Q: Which surface does this nanobody cover on its target, a HicA family toxin of a type II toxin-antitoxin system from Methanomicrobiales?

The target, possibly a single domain, reads: MRQFRSTLKSMNLLNQMSYESLWGFRGLKLRPVKAEAVIKVLEESGFSFARQKGSHVILQHPDGRSIVIPDHQGEELGRGVLRAIIRQAGLTREEFLTKLLR

The starting nanobody reads: QVQLQESGGGLVQAGGSLRLSCAASGTDFSINWMGWYRQAPGKERELVAGITFNGKTTYADSVKGRFTISRDNAKNTVYLQMNSLKPEDTAVYYCAVNDPDDSRPYTLKTYWGQGTQVTVSS

A model of the two together, with the target as the first chain:
């Protein structure tokens, strides 16, 4: 039931959160978000904060990946920057949005 | 100028141990990712082990439990302790350091050592 209800209308039940996540994936687009939220998603994906150089935050993964996040106080990251970060993190858009919405 | 110098390779019998060292010079890498790759003849270079500035590690499945990566930031050096060596571990081992490229967003500059041969005999 969980696997069926998490993907189809007839799953009203135990999986209200799963149902909402499924609809969220299909109905949501990347939108600008604050750097802090992106950093949290990357940390949940195995990256660690390494340093901040001016307005740039640098994150490292043990497998050698490194991501630079522009963190201008109060500003949101645009869609182009987000797409680049998602690609470099090795995430699909859906994986990123799932972690972001938690 | 950045230089990475590997040492500790050689010939060893199966079941034996070796410790590789990679001393970096020319700049301080205490906040950089460091790692070991290996390449056997006719195969692609593969990541063996990596370590972040703050000590998080990863290992190739084929070496988990047998190899240990560590770093000594005061000496600007990364180590690979290789235990329970097998003939399939025979390869040239390369030290690597990744540095974010400030002039090209979202790119890494990788510094490579010259490589050290590890040969494991039956």
């Amino acid at each position: 039931m969980r696997q069926f209800r998490s993907t189809l209308k007839s799953m009203n039940l135990l999986n209200q959160m799963s149902y909402e996540s499924l609809w969220g994936f299909r109905g949501l687009k990347l939108r600008p978000v604050k750097a802090e939220a992106v950093i949290k998603v990357l940390e949940e994906s195995g990256f660690s904060f390494a340093r901040q150089k001016g307005s740039h935050v640098i994150l490292q993964h043990p497998d050698g990946r490194s991501i630079v996040i522009p963190d201008h106080q109060g500003e949101e990251l645009g869609r182009g920057v987000l797409r680049a970060i998602i690609r470099q993190a090795g995430l699909t858009r859906e994986e990123f949005l799932t972690k972001l919405l938690r | 100028q950045v230089q990475l110098q590997e040492s500790g390779g050689g010939l060893v019998q199966a079941g034996g141990s070796l410790r590789l060292s990679c001393a970096a010079s020319g700049t301080d890498f205490s906040i950089n990712w460091m790692g070991w790759y290996r390449q056997a003849p006719g195969k692609e270079r593969e990541l063996v082990a990596g370590i972040t500035f703050n000590g998080k590690t990863t290992y190739a499945d084929s070496v988990k439990g047998r190899f240990t990566i560590s770093r000594d930031n005061a000496k600007n050096t990364v180590y690979l302790q290789m235990n329970s060596l097998k003939p399939e571990d025979t390869a040239v081992y390369y030290c690597a350091v990744n540095d974010p490229d400030d002039s090209r967003p979202y790119t890494l500059k990788t510094y490579w050592g010259q490589g050290t041969q590890v040969t494991v005999s039956s």

A: It lies across several strands, their connecting loops and the edge of a helix. Numbering is sequential along each chain, with no antibody scheme. All structures and effects here come from computation rather than experiment.

Q: Binder N98, in CDR3, hydrogen-bonds to the backbone of target G64. Does N98T bring stronger predicted binding than the starting baseline?

A: No, predicted binding weakens, and the variant has no reliable pose. Threonine is shorter and may not reach that backbone.

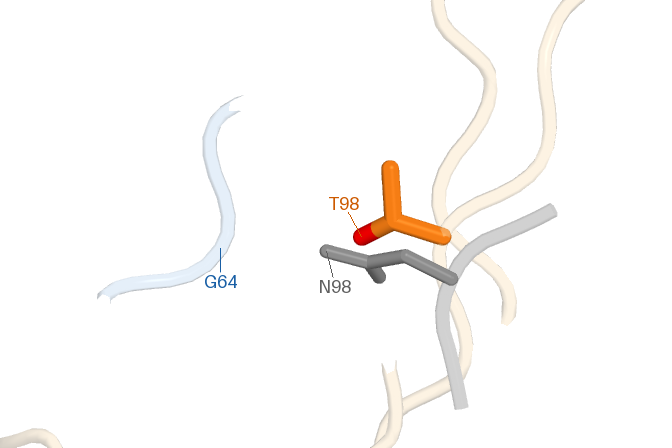
N98T near target G64, with the old side chain gray, the new one orange and target residues blue. Each close-up shows one of several predicted models, with close polar atoms joined by dashes; some don't hold up in repeat predictions, and the text doesn't count them.

Q: Binder N54, in CDR2, grazes target S48. Would N54S disrupt binding?

A: Yes, modelled binding suffers, and the pose becomes uncertain. So light a contact hardly explains this; asparagine may help shape the loop.

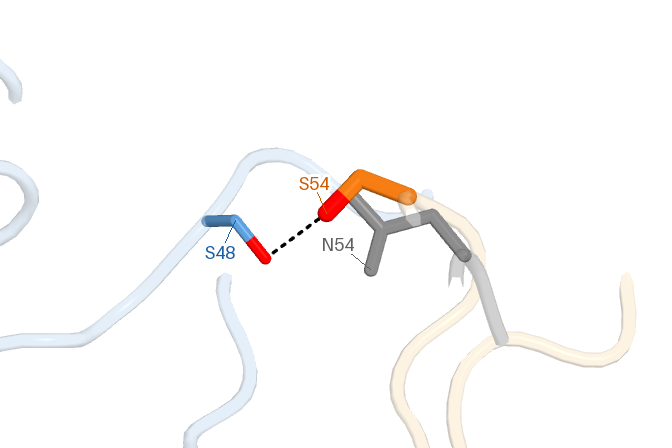
N54S near target S48.

Q: Binder Y106, in CDR3, rests against target A84 and Q88, with a backbone hydrogen bond to Q88. Weaker or stronger with Y106A?

A: Neither, by prediction. Alanine makes no lasting contact, so this helix contact apparently contributes little.

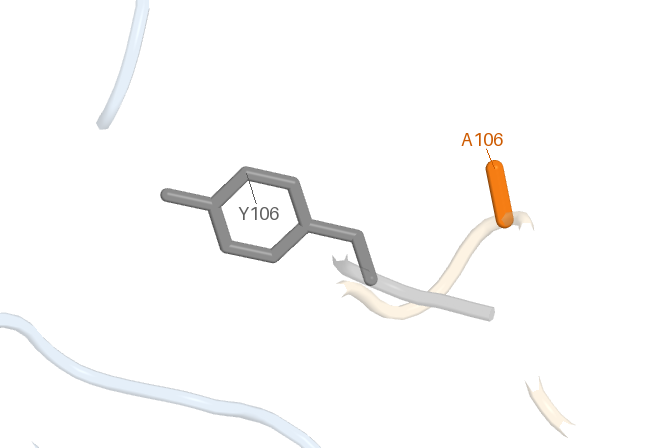
Y106A, with the old binder laid onto the new pose.

Q: Binder I31, in CDR1, lies against target R51 and bonds through its backbone to Q60. In CDR3, P100 touches target I58, L108 touches S66, and T107 has no steady partner. Suppose I31K, P100L, T107R and L108M are introduced together. What happens?

A: Predicted binding improves, making this the baseline. K31 keeps the old contacts and adds a backbone hydrogen bond to target R51. L100 and M108 keep their partners and both reach target V68, which R107 brushes. Binder Y106 now meets target H56. Fuller hydrophobic cover of the strands may help, but no single edit can take credit.

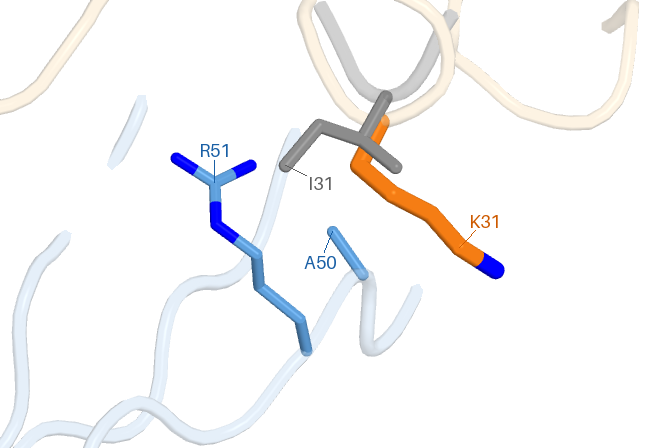
I31K, one of the combined edits, near target A50 and R51.

Q: Binder L100 sits on target I58 and V68. Rank L100I against the baseline: which binds more strongly?

A: They look equivalent in the predictions, so leucine stays. Isoleucine keeps I58 and swaps V68 for target K53, perhaps an even trade.

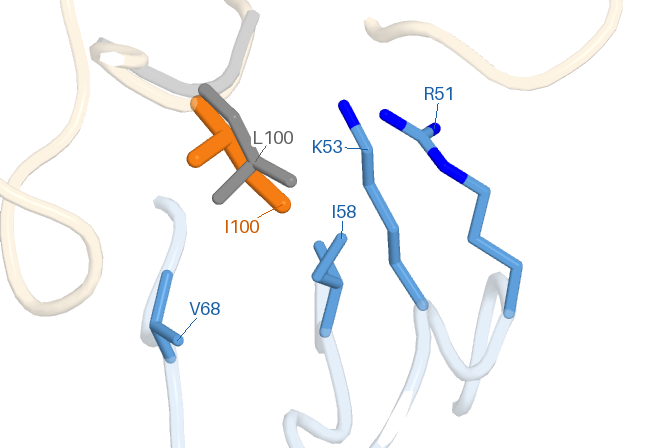
L100I near target R51, K53, I58 and V68.

Q: Binder G50, in CDR2, just reaches target P62. Is binding worse or better with G50N?

A: Far worse, as computed, with no dependable pose. A side chain here probably crowds the close approach to the target's P62 loop.

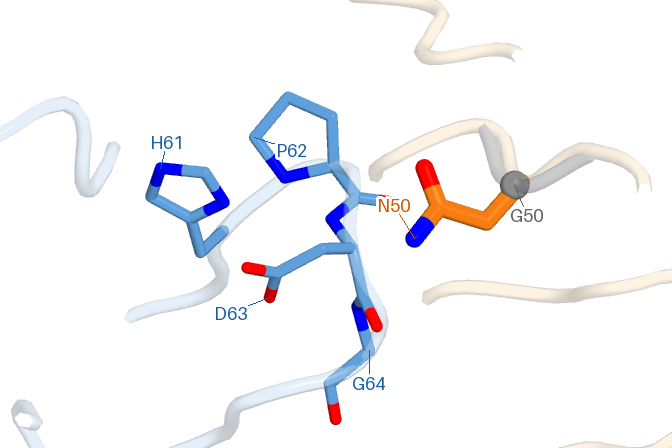
G50N laid onto the baseline pose, near target H61, P62, D63 and G64.

Q: Binder D99, in CDR3, forms a salt bridge with target R51. Does D99P strengthen binding?

A: No, predicted binding weakens sharply, and no convincing pose emerges. Proline removes the charge and restricts the backbone; either could be responsible.

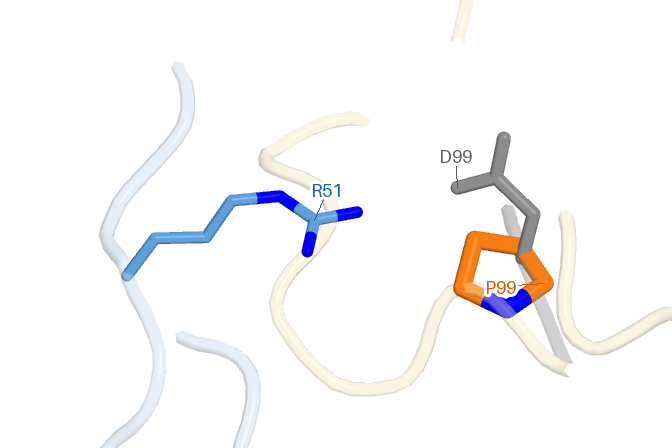
D99P laid onto the baseline pose, near target R51.

Q: Binder Y106 now lies against target H56, V68 and P70. Would Y106L disrupt binding?

A: No, modelled binding looks undisturbed, and the baseline stands. Leucine only skims H56 and V68, suggesting again that the ring is dispensable.

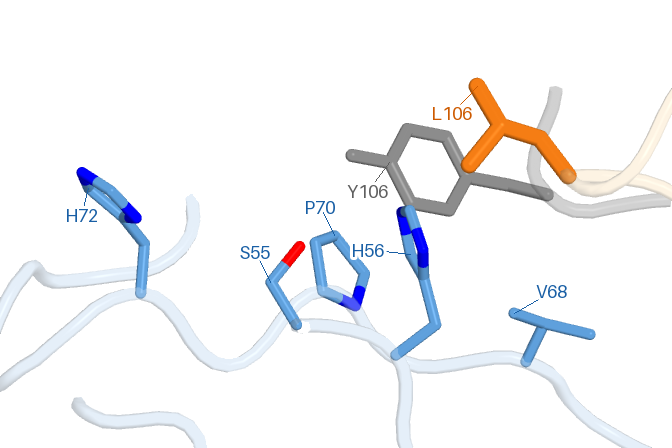
Y106L near target H56, V68 and P70.

Q: Binder I51, in CDR2, lightly touches target P62. Weaker or stronger with I51T?

A: Neither is predicted, so isoleucine stays. Threonine touches P62 just as lightly, and binder Y106 gains a hydrogen bond to target H56. The side chain at 51 probably matters little to the interface.

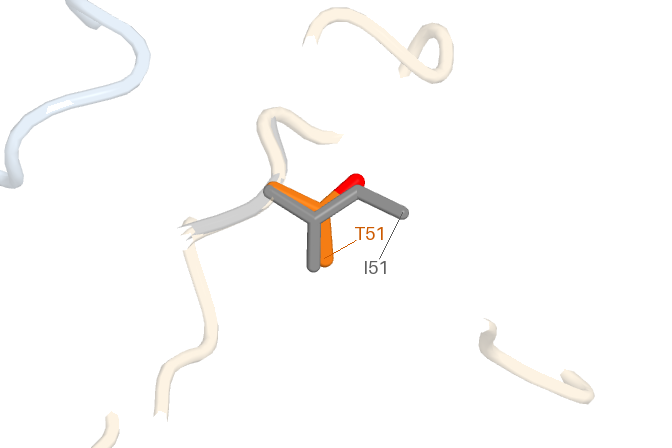
The binder around I51T.

Q: Suppose Y106R replaces the ring lying on target H56, V68 and P70. What happens?

A: Binding is expected to weaken greatly, and the pose is no longer reliable. Since alanine and leucine are tolerated, the likely trouble is a long, positive side chain at a partly hydrophobic patch on a basic target.

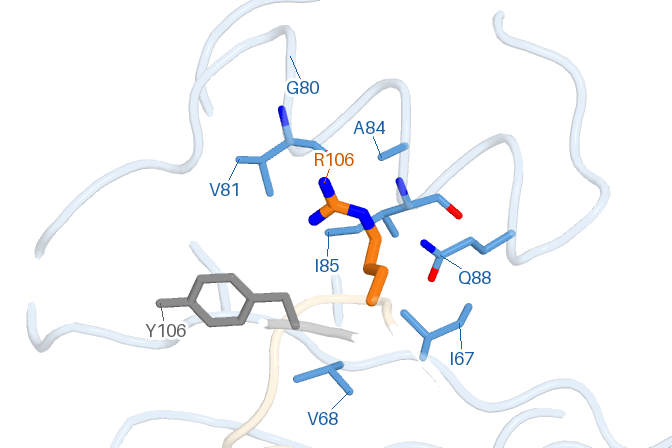
Y106R laid onto the baseline pose, near target I67, V68, A84 and Q88.

Q: Binder D102, in CDR3, pairs with target K53 in the starting design but has no steady contact in the baseline. Rank D102P against that baseline.

A: The variant is predicted to be stronger and becomes the baseline. Proline makes no steady contact either, but binder N98 gains a hydrogen bond to target S66, and Y106 gains bonds to target S55 and H72. Proline may stiffen CDR3 in a shape that suits this surface.

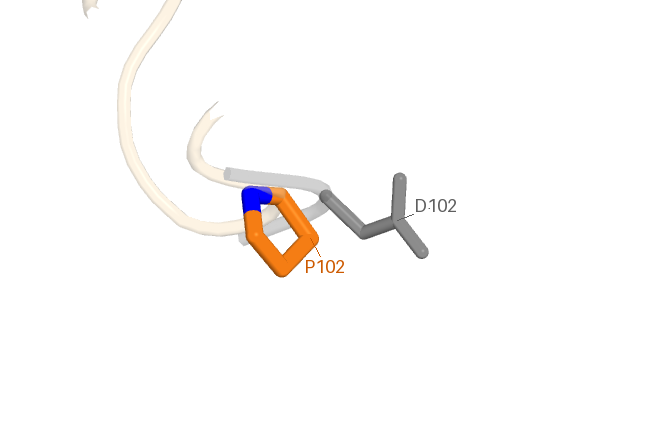
The binder around D102P.

Q: Binder M34, in CDR1, has no lasting target contact. Is binding worse or better with M34V?

A: Better, by prediction, and the edit is carried forward. Valine also stays clear of the target, while binder N32 gains a hydrogen bond to target R51. This position usually faces a nanobody's core, so repacking may shift CDR1.

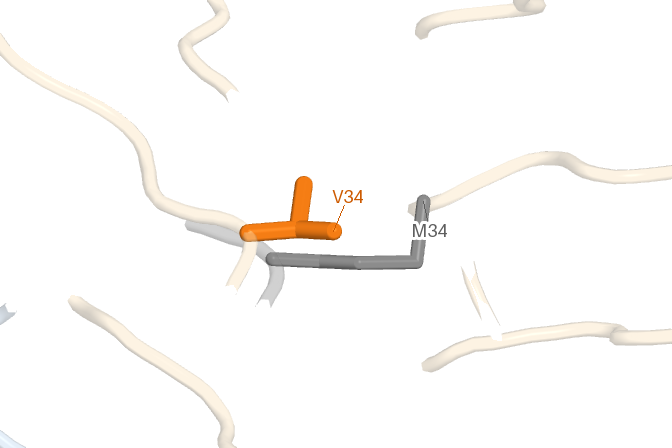
The binder around M34V.

Q: Binder N32 now hydrogen-bonds to target R51. Does N32D bring stronger binding?

A: No, computed binding weakens, although D32 forms a salt bridge with R51 and binder D99 gains one with target K53. The contacts don't explain the loss. A second carboxylate near D99 may cost more in repulsion and lost hydration than it returns.

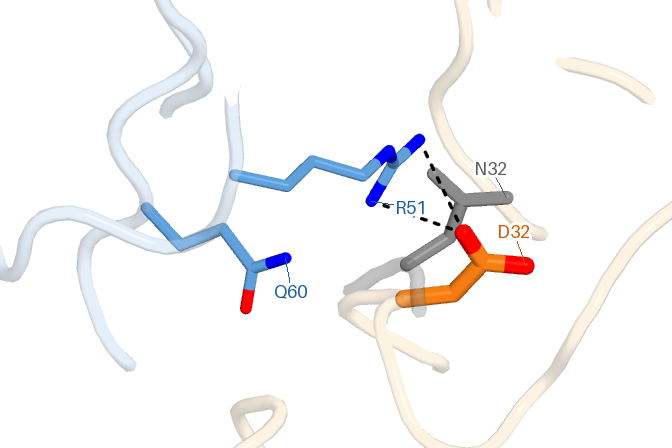
N32D near target R51 and Q60.

Q: Binder M108 spans target I58, S66, I67 and V68. Would M108I disrupt binding?

A: No, predicted binding holds about level, and methionine stays. Isoleucine gives up I58, and binder N98 loses its bond to target S66. The remaining hydrophobic cover seems sufficient.

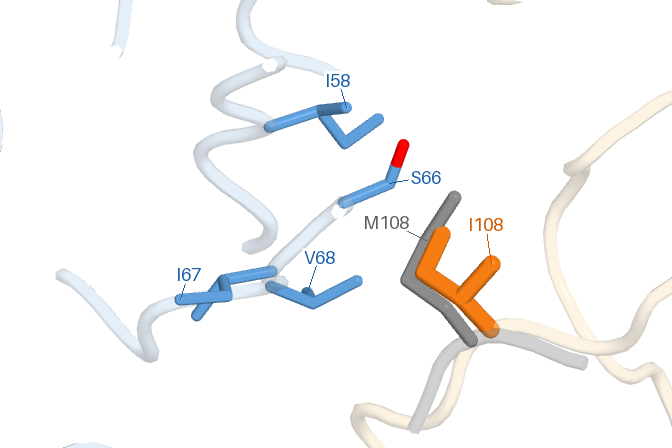
M108I near target I58, S66, I67 and V68.

Q: Binder Y106 hydrogen-bonds to target S55 and H72 and rests on S55, H56, V68 and P70. Weaker or stronger with Y106F?

A: Neither, as modelled, so tyrosine remains. Phenylalanine keeps the packing without those hydrogen bonds, which therefore seem to add little.

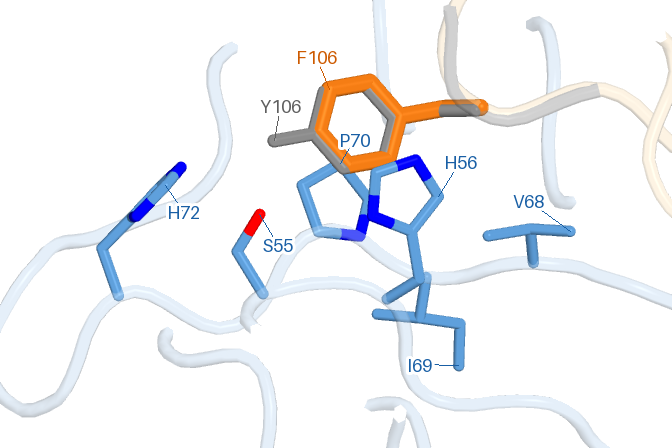
Y106F near target S55, H56, V68, P70 and H72.

Q: Binder K31 contacts target R51 and Q60, and L100 covers I58 and V68. In CDR2, F53 lies on target S48, F49, A50 and Q60, with a backbone bond to Q60, while K56 hydrogen-bonds to S48. Suppose K31S, F53N, K56M and L100M come together. What happens?

A: Predicted binding weakens, so none is kept. S31 loses the backbone bond to target R51. N53 bonds to the backbone of target A50 but leaves S48 and F49. M56 trades target S48 for P62, and M100 keeps leucine's partners.

Elsewhere, binder N32 loses its bond to target R51, which gains a salt bridge with binder D28. Binder Y106 loses its bond to target S55 and its contact with V68, and binder R107 nears the like-charged target R87. Lost aromatic packing is a plausible cause, but the edits cannot be separated.

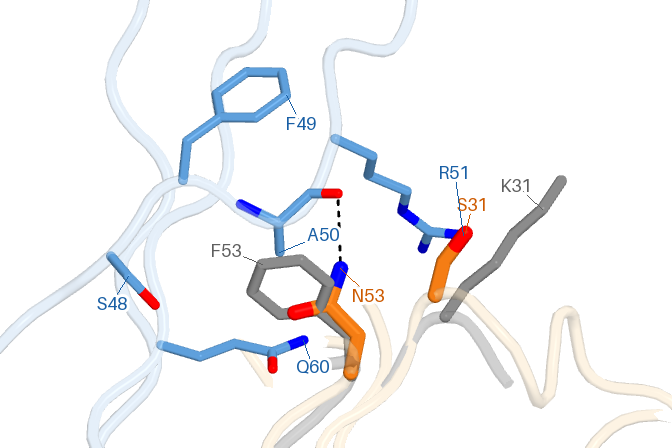
F53N and K31S near target S48, F49, A50, R51 and Q60.

Q: With binder F53 still on target S48, F49, A50 and Q60, rank F53Y against the baseline.

A: The baseline is predicted to bind more strongly. Tyrosine adds a hydrogen bond to the backbone of target F49 but leaves S48. Binder W33 loses its backbone bond to target Q60, and N98 its bond to target S66. Accommodating a polar group here may nudge the binder out of register.

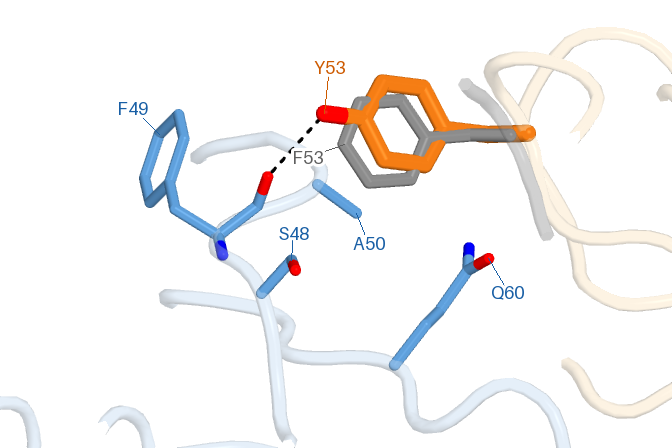
F53Y near target S48, F49, A50 and Q60.

Q: Which design comes out best overall?

A: The one carrying I31K, M34V, P100L, D102P, T107R and L108M. Its predicted binding is far better than the start's, with moderate confidence in the modelled interface.

Its sequence is: QVQLQESGGGLVQAGGSLRLSCAASGTDFSKNWVGWYRQAPGKERELVAGITFNGKTTYADSVKGRFTISRDNAKNTVYLQMNSLKPEDTAVYYCAVNDLDPSRPYRMKTYWGQGTQVTVSS

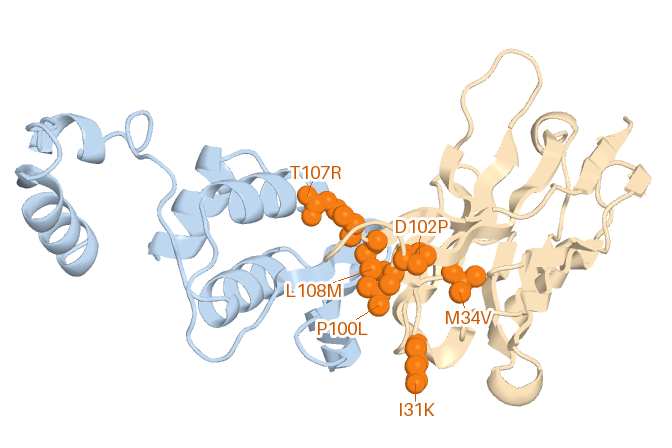
The final complex, with the target pale blue, the binder pale orange and side chains that differ from the start as orange spheres.

Q: What does this target want from a binder?

A: The predictions favor hydrophobic side chains at binder positions 100 and 108 over the target's I58 and V68 strands, with some freedom of shape, and phenylalanine at 53 against target F49 and A50. Target R51 is met by neutral N32 and acidic D99, and target G64 and S66 by N98.

Binder W33 covers the target's P62 loop, flanked by L47, T52 and T58, while the backbones of 31, 33 and 53 bond to target Q60 and K56 bonds to target S48. Of these, W33, L47, T52 and T58 are never varied. Away from the contacts, the predictions prefer valine at 34, proline at 102 and asparagine at 54, and position 106 accepts several uncharged side chains.

They disfavor arginine at 106, asparagine in place of G50, proline at 99, threonine at 98, aspartate at 32 and tyrosine at 53. An extra hydrogen bond or salt bridge does not by itself mean better predicted binding.